# Mutating a nanobody against an actinomycete protein

The target was a pyridoxamine 5'-phosphate oxidase N-terminal domain-containing protein from Actinomycetes.

Target sequence: MELTGMDSGSHGVAIRMNSPRDDLDPDLLRIVADHQESILITLRRDGRPQSSNVIHLWEPETASALISVTAPRAKSRNVERDPRVSLHVLGDGFFSAYAVAEGTGTLSPVAAAPDDPTVDLLVDWYRAFRNEDHPDWDDYRAAMVREQRRLLRVRVERVYGMTRLPR

Starting nanobody, numbered sequentially along the chain: QVQLVETGGGLVQPGGSLRLSCTASGFTSIFYYDTWYRQAPGKQRELVAVIRLSDGKTNYTDSVRGRFTISRDNTKNMVYLQMNSLKPEDTAVYYCNVLLTESWGQGTQVTVSS

Predicted complex (target, then binder):
């Protein structure tokens, strides 16, 4: 299996998704890829949507969003029970554009020790999000355990929205 | 998409060794870890070992550290778990996976008993 590459250019550029997600709208996925702030929507036991503000990292190779969450919070518990999630991403302004990525959420184990594999993954996430090292990795690692952090991957299966909102 | 197939399980005496193998996907990303999990009867599936594709860094749960070694052959897209000094507590079905994915193979049974 070969991971997809991305084309670049001034007009008509499409973001190619290798793998089975070639059917996802590339203009809408660009909105997900170009922004890191979003609203995660999960399902409570009674089926009512629960929304929360999150930071997401786009992983184009797998058409997935990666989100750091805390295990005691409702969003983590909801995904453990029902992995269906949506991620609502606004464009460069409330009235410019939006995309909603629907997908399946998968959770890492909860951070349990500063040197465990989950904390290594959270270090990788931080470095990718900040594009720099944390000034004190020992403190960061301890905080991940104390906060009971884990990583959520949302594999995107559908995307809908508008590339330009009507007036 | 390559289906994950685990092989190499079997029955061994305590103190013995086994080497598990798994076909691995070709995905590359800084978040790409090949993993081994295990599930004993009546227990939840637990992470055992990981290897990060980008630089080969490995990590293990404390119960296997020093006894198990995960490795990857990038030319064959194979992931291995070398299990030494096996204990009865290591008895489980072992699964390979890519970390944070939802697809699982059938696993391979490892039984450690005298």
């Amino acid at each position: 299996m070969e991971l997809t590459g991305m084309d670049s250019g001034s007009h008509g550029v499409a973001i190619r998704m290798n793998s089975p997600r070639d059917d996802l709208d590339p203009d809408l996925l660009r909105i997900v890829a170009d922004h890191q702030e979003s609203i995660l929507i999960t399902l409570r036991r009674d089926g009512r949507p629960q929304s929360s503000n999150v930071i997401h990292l786009w992983e184009p190779e797998t058409a997935s969003a990666l989100i750091s969450v805390t295990a005691p919070r409702a969003k983590s518990r909801n995904v453990e029970r029902d992995p269906r999630v949506s991620l609502h991403v606004l464009g460069d302004g409330f009235f410019s554009a939006y995309a909603v990525a629907e997908g399946t959420g998968t959770l890492s184990p909860v951070a349990a020790a500063p040197d465990d594999p989950t904390v290594d993954l959270l270090v990788d996430w931080y470095r990718a999000f900040r594009n720099e090292d944390h000034p004190d990795w020992d403190d960061y690692r301890a905080a991940m355990v104390r906060e009971q952090r884990r990583l959520l991957r949302v594999r995107v299966e559908r995307v809908y929205g508008m590339t330009r909102l009507p007036r | 998409q390559v289906q994950l197939v685990e092989t190499g399980g079997g029955l061994v005496q305590p103190g013995g060794s086994l080497r598990l193998s798994c076909t691995a996907s070709g995905f590359t990303s800084i978040f790409y870890y090949d993993t081994w999990y295990r599930q004993a009867p009546g227990k939840q599936r637990e992470l055992v070992a990981v290897i990060r594709l980008s630089d080969g860094k490995t990590n293990y749960t404390d119960s296997v550290r020093g006894r198990f070694t995960i490795s990857r052959d990038n030319t064959k897209n194979m992931v291995y778990l070398q299990m030494n000094s096996l204990k009865p507590e290591d008895t489980a079905v072992y699964y390979c996976n890519v970390l944070l994915t939802e697809s699982w193979g059938q696993g391979t049974q490892v039984t450690v008993s005298s």

Nothing was measured at the bench; every structure and every effect on binding was computed.

## 1. F31V

Phe31, in the binder's CDR1, lay against target Leu57, Leu66, Leu121, Asp124, Trp125 and Ala128. Set against the starting design, F31V had far inferior predicted binding and was dropped. It could not be placed reliably on the target, perhaps because valine filled too little of this largely hydrophobic pocket.

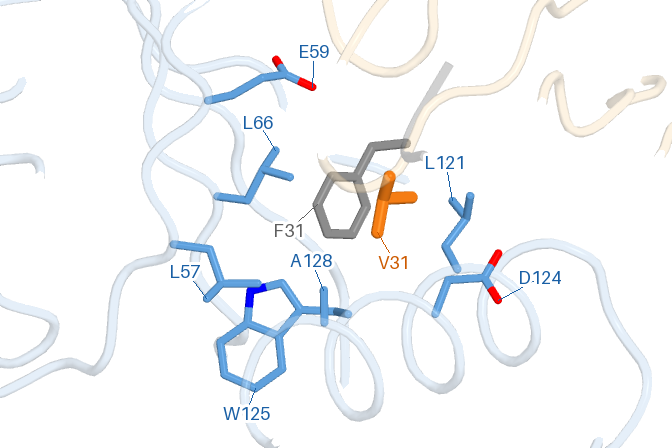
F31V, with the old side chain gray, the new one orange and target residues, including Leu66 and Trp125, blue. In every panel, a dashed line is a polar contact in that particular model; the text counts only contacts that most of the models share.

## 2. V50M

Val50 in CDR2 touched target Pro117. Modelled binding after V50M remained comparable, so valine stayed. In a shifted pose, methionine also reached target Leu121 while binder Leu100 lost it, possibly an even trade.

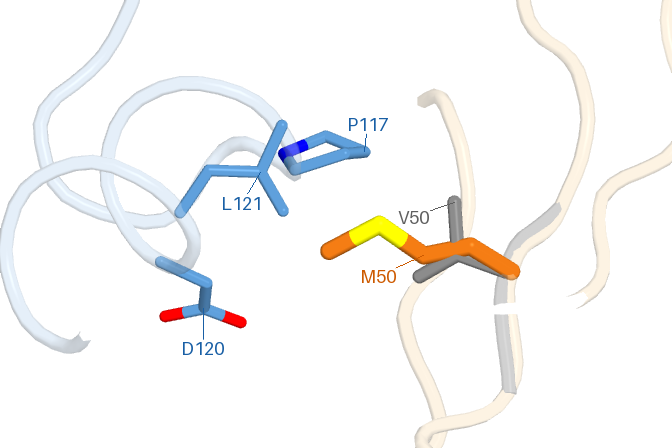
V50M near target Pro117 and Leu121, with the old binder laid onto the new pose.

## 3. S29R+N59K+T101Q

Ser29 in CDR1 hydrogen-bonded to target Glu59, and Asn59 in CDR2 to target Asp120 and the Asp115 backbone. Thr101 in CDR3 grazed target Thr106 and Arg153. The mutant looked like a large step backward in the prediction and was discarded. No dependable pose emerged, and no single mutation could be blamed.

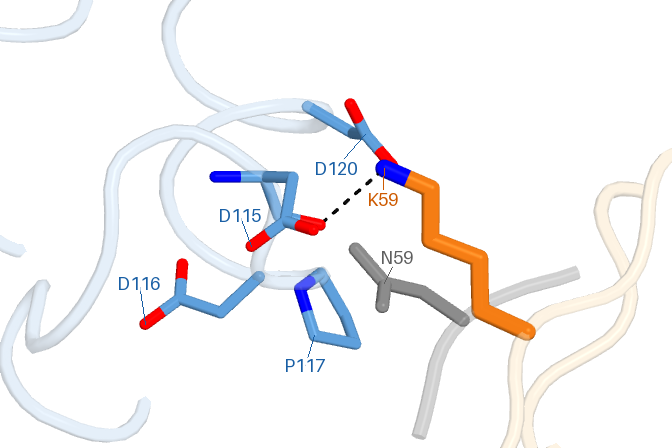
N59K beside target Asp115, Pro117 and Asp120.

## 4. N59A

Besides making those hydrogen bonds, binder Asn59 rested on target Pro117. Modelling N59A suggested poorer binding, so asparagine was retained. The pose moved, and alanine kept the proline contact but lost the hydrogen bonds, which probably explained the cost.

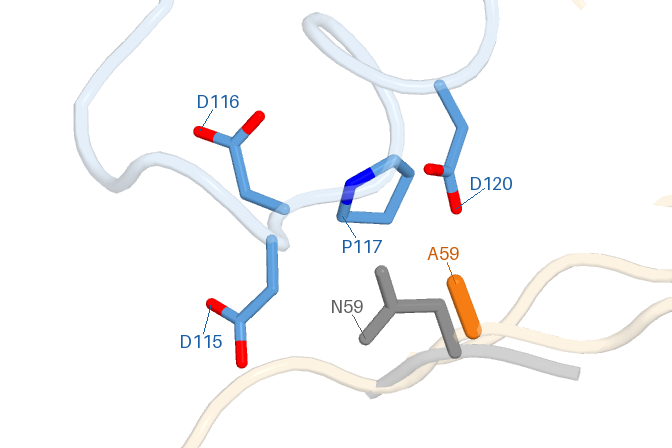
N59A beside target Asp115, Pro117 and Asp120.

## 5. L99R

Leu99 in CDR3 touched target Leu121, and its backbone hydrogen-bonded to target Arg153. All told, L99R was predicted to bind far more weakly and was rejected. Its placement was uncertain; a positive charge likely suited neither neighbour.

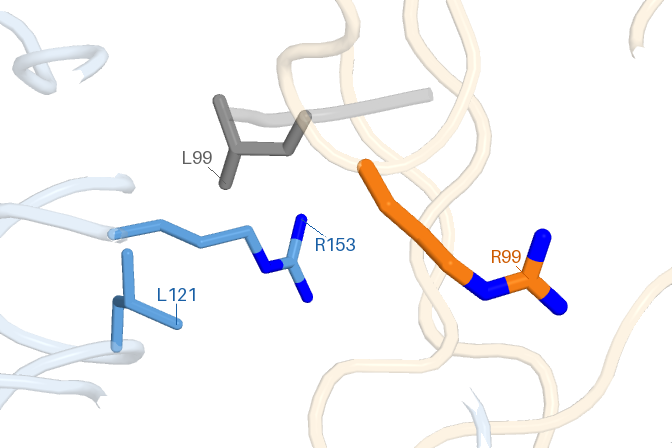
L99R superimposed on the earlier pose, near target Leu121 and Arg153.

## 6. L100E

Leu100 in CDR3 nestled among target Leu107, Ser108, Leu121, Leu151 and Arg153. Compared with the working design, L100E was far inferior in computed binding, and leucine stayed. No convincing complex formed, plausibly because burying a carboxylate among leucines is costly.

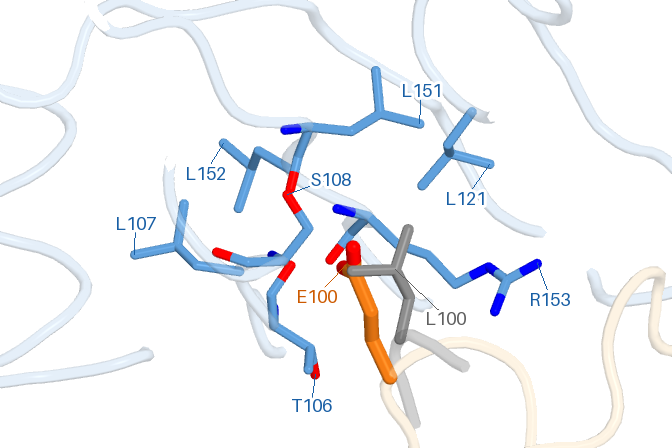
L100E overlaid on the earlier pose, among target Leu107, Leu121 and Leu151.

## 7. F31I

Binder Phe31 spanned the pocket between the target's strand residues Leu57 and Leu66 and the helix bearing Trp125. Predicted binding after F31I improved, and this became the working design. Isoleucine kept target Leu66, Asp124 and Trp125, while a shift brought binder Tyr33 against Asp124. Its extra carbon may have supplied packing that valine lacked, though the contacts did not clearly explain its advantage over phenylalanine.

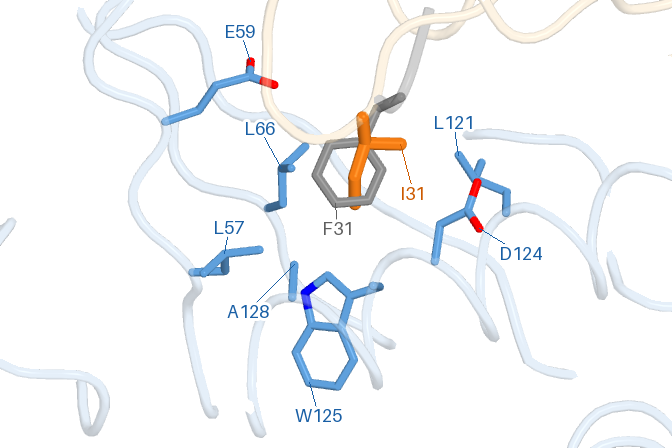
F31I among target Leu66, Asp124 and Trp125.

## 8. R52H

Arg52 in CDR2 formed a salt bridge with target Asp124, while lying near the like-charged target Arg127. Frankly, R52H looked like a major predicted setback, and it was abandoned. There was no trustworthy pose; histidine, shorter and mostly neutral, probably could not replace the salt bridge.

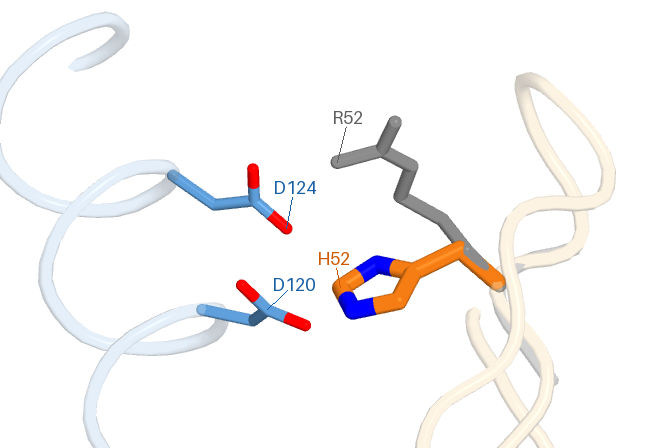
R52H laid onto the earlier pose, near target Asp120 and Asp124.

## 9. Y33W

Tyr33 in CDR1 leaned on target Leu121 and Asp124, hydrogen-bonding to the latter. Calculations on Y33W suggested poorer binding, so tyrosine remained. Tryptophan kept these contacts and added target Asp120 in an altered pose, leaving the decline unexplained by contacts alone.

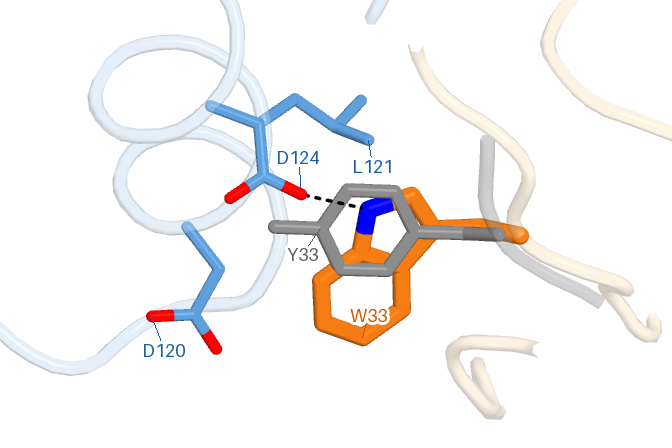
Y33W against target Asp120, Leu121 and Asp124.

## 10. I30S+I31R+L99F

Ile30 in CDR1 brushed target Trp58, Glu59 and Ala128, while binder Ile31 occupied the pocket and Leu99 met target Leu121. Overall, the mutant was expected to bind much more weakly and was set aside. It found no reliable position. Arginine in a hydrophobic pocket was a plausible cause, but was not tested alone.

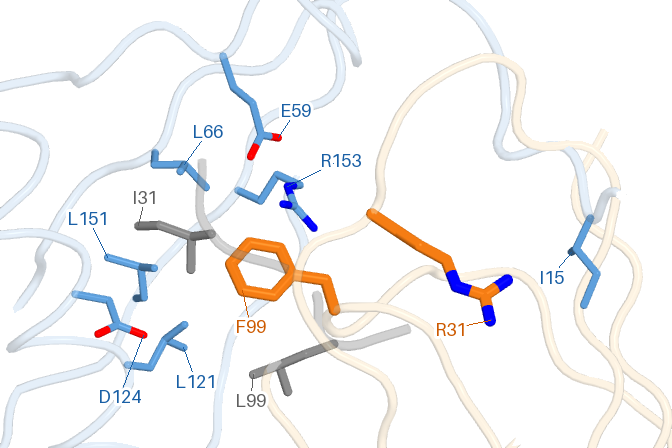
I31R+L99F superimposed on the earlier pose, near target Leu66, Leu121 and Arg153.

## 11. S29G

Binder Ser29 touched and hydrogen-bonded to target Glu59. Set against the working design, S29G showed superior predicted binding and was carried forward alongside F31I. Glycine made little contact itself, but the backbones of binder Ile30 and Ile31 gained hydrogen bonds to target Glu59. Its flexibility may have let the loop settle against that strand.

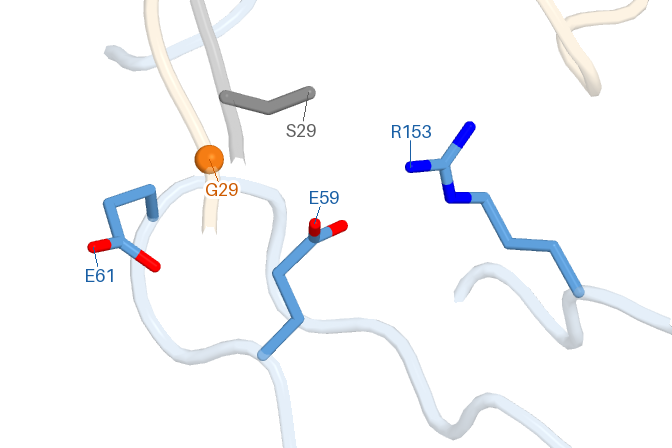
S29G near target Glu59 and Glu61.

## 12. G29S+I30S+I31F

In CDR1, Gly29 skimmed target Glu59 and Glu61, Ile30 lay on target Leu57 and Glu59, and Ile31 held the pocket. Computed binding after these mutations deteriorated sharply, and none was kept. Ser29 regained its hydrogen bond, but Ser30 lost Leu57, and the backbone bonds to Glu59 disappeared. Because two earlier gains were also reversed, the share owed to I30S was unclear.

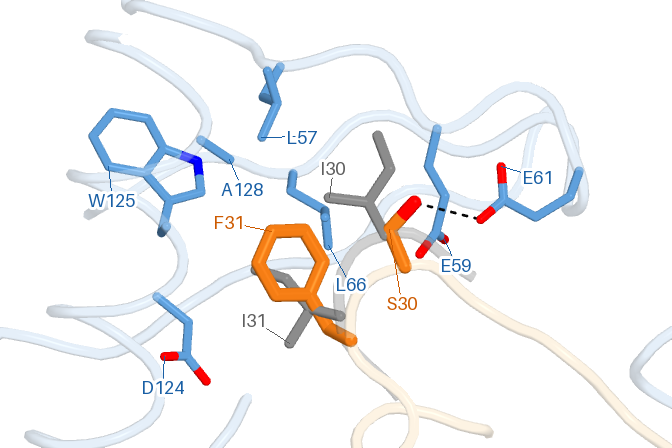
I30S+I31F near target Leu57, Glu59 and Trp125.

## 13. T101N

Binder Thr101 now rested on target Met17. In the model, T101N looked like a long step backward and was not adopted. The pose changed, and asparagine only grazed target Thr106. Losing threonine's methyl group and the methionine contact may have mattered in this background.

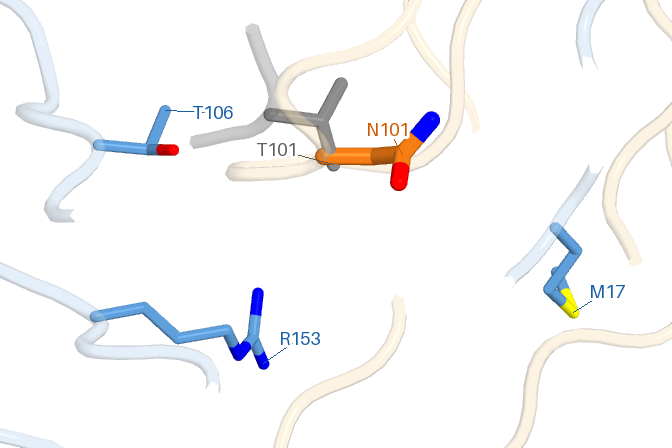
T101N near target Met17 and Thr106.

## 14. I31F+N59W+T101N

Binder Ile31 sat in the pocket, Asn59 hydrogen-bonded to target Asp115, Asp116 and Asp120, and binder Thr101 touched target Met17. All told, the mutant was predicted to bind far more strongly, and it became the working design.

In the shifted pose, Phe31 added target Leu57 and Ala128, Trp59 lay on target Pro117, and Asn101 made scant contact. Binder Thr28 and Tyr33 gained hydrogen bonds to the backbones of target Glu61 and Asp120, respectively, while framework Leu47 lost its contacts. Aromatic rings pack well on proline, so Trp59 may have helped, but it was never isolated. Since Phe31 and Asn101 had each lost earlier comparisons, their effects may have depended on context.

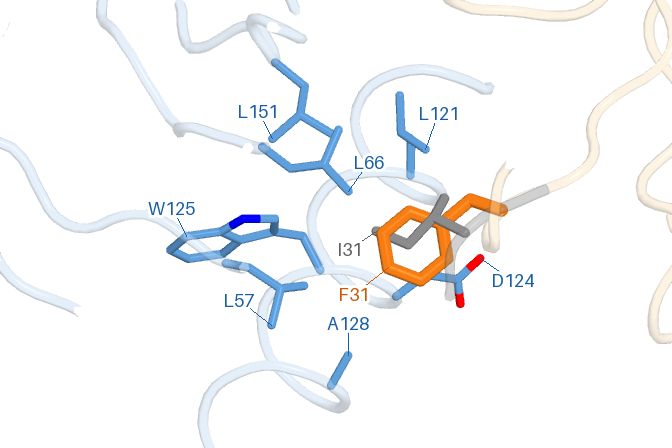
I31F among target Leu57, Leu66, Trp125 and Ala128.

## 15. E102L

Glu102 in CDR3 touched target Thr106 and formed a salt bridge with target Arg155. Modelling E102L pointed to poorer binding, so glutamate stayed. Leucine made no lasting contact, and some CDR1 contacts also vanished. The lost charge pair was the likeliest reason.

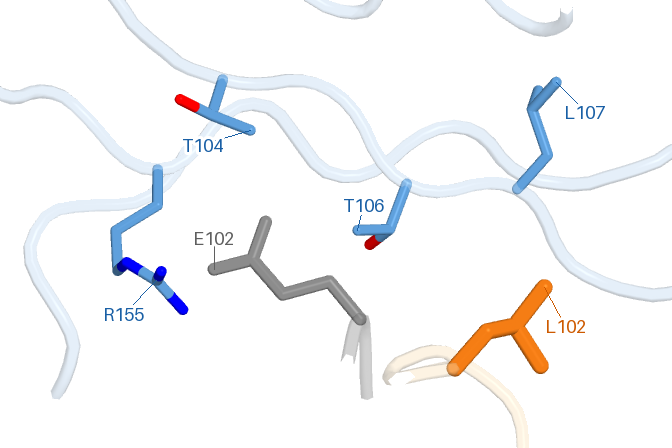
E102L near target Thr106 and Arg155.

## 16. F31L

Binder Phe31 again reached across the pocket from target Leu57 to Ala128. Beside the working design, F31L had inferior predicted binding and was declined. Leucine kept the other pocket contacts but missed those two, suggesting that this pose favored the ring's reach.

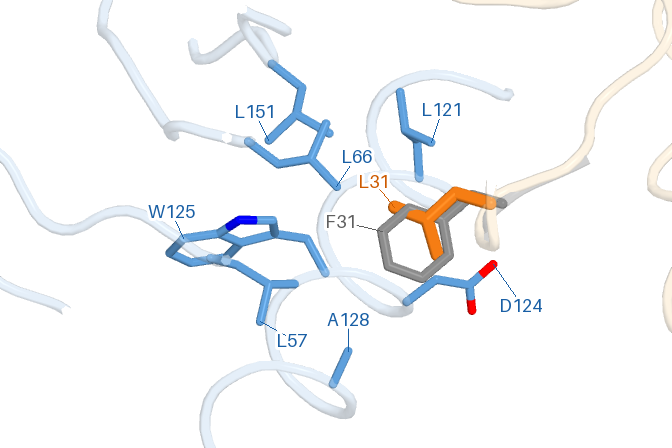
F31L among target Leu57, Leu66, Trp125 and Ala128.

## The final design and what the target favors

The best design was mutant 14, whose predicted binding far exceeded that of the start. With Phe31 restored, its net mutations were S29G+N59W+T101N.

Final sequence: QVQLVETGGGLVQPGGSLRLSCTASGFTGIFYYDTWYRQAPGKQRELVAVIRLSDGKTWYTDSVRGRFTISRDNTKNMVYLQMNSLKPEDTAVYYCNVLLNESWGQGTQVTVSS

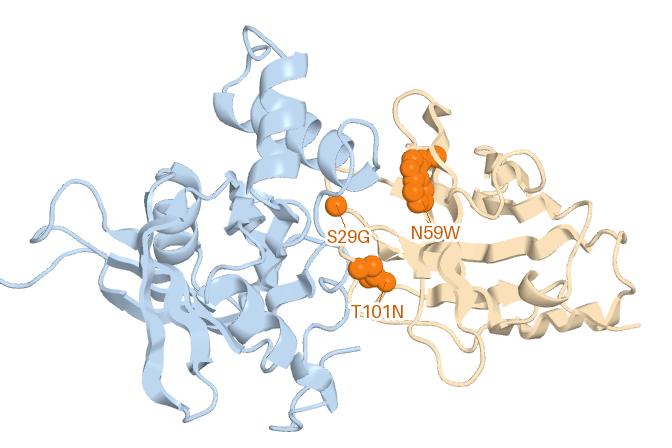
The final complex, with the target pale blue, the binder pale orange and side chains that differ from the start as orange spheres.

The predictions favored hydrophobic anchors at binder positions 31 and 100. Position 100 suited leucine, and position 31 suited isoleucine or phenylalanine depending on its companions. Around these anchors, binder Tyr33 and Arg52 engaged target Asp124, binder Lys57 paired with target Asp120, and binder Glu102 with target Arg155. Glycine was favored at binder position 29, whereas Trp59 and Asn101 were supported only in combination with Phe31.

The predictions argued against charging the binder's Leu99 or Leu100, removing the Arg52 or Glu102 salt bridges, enlarging Tyr33 to tryptophan, trimming position 59 to alanine, making T101N alone, or placing valine or leucine at position 31.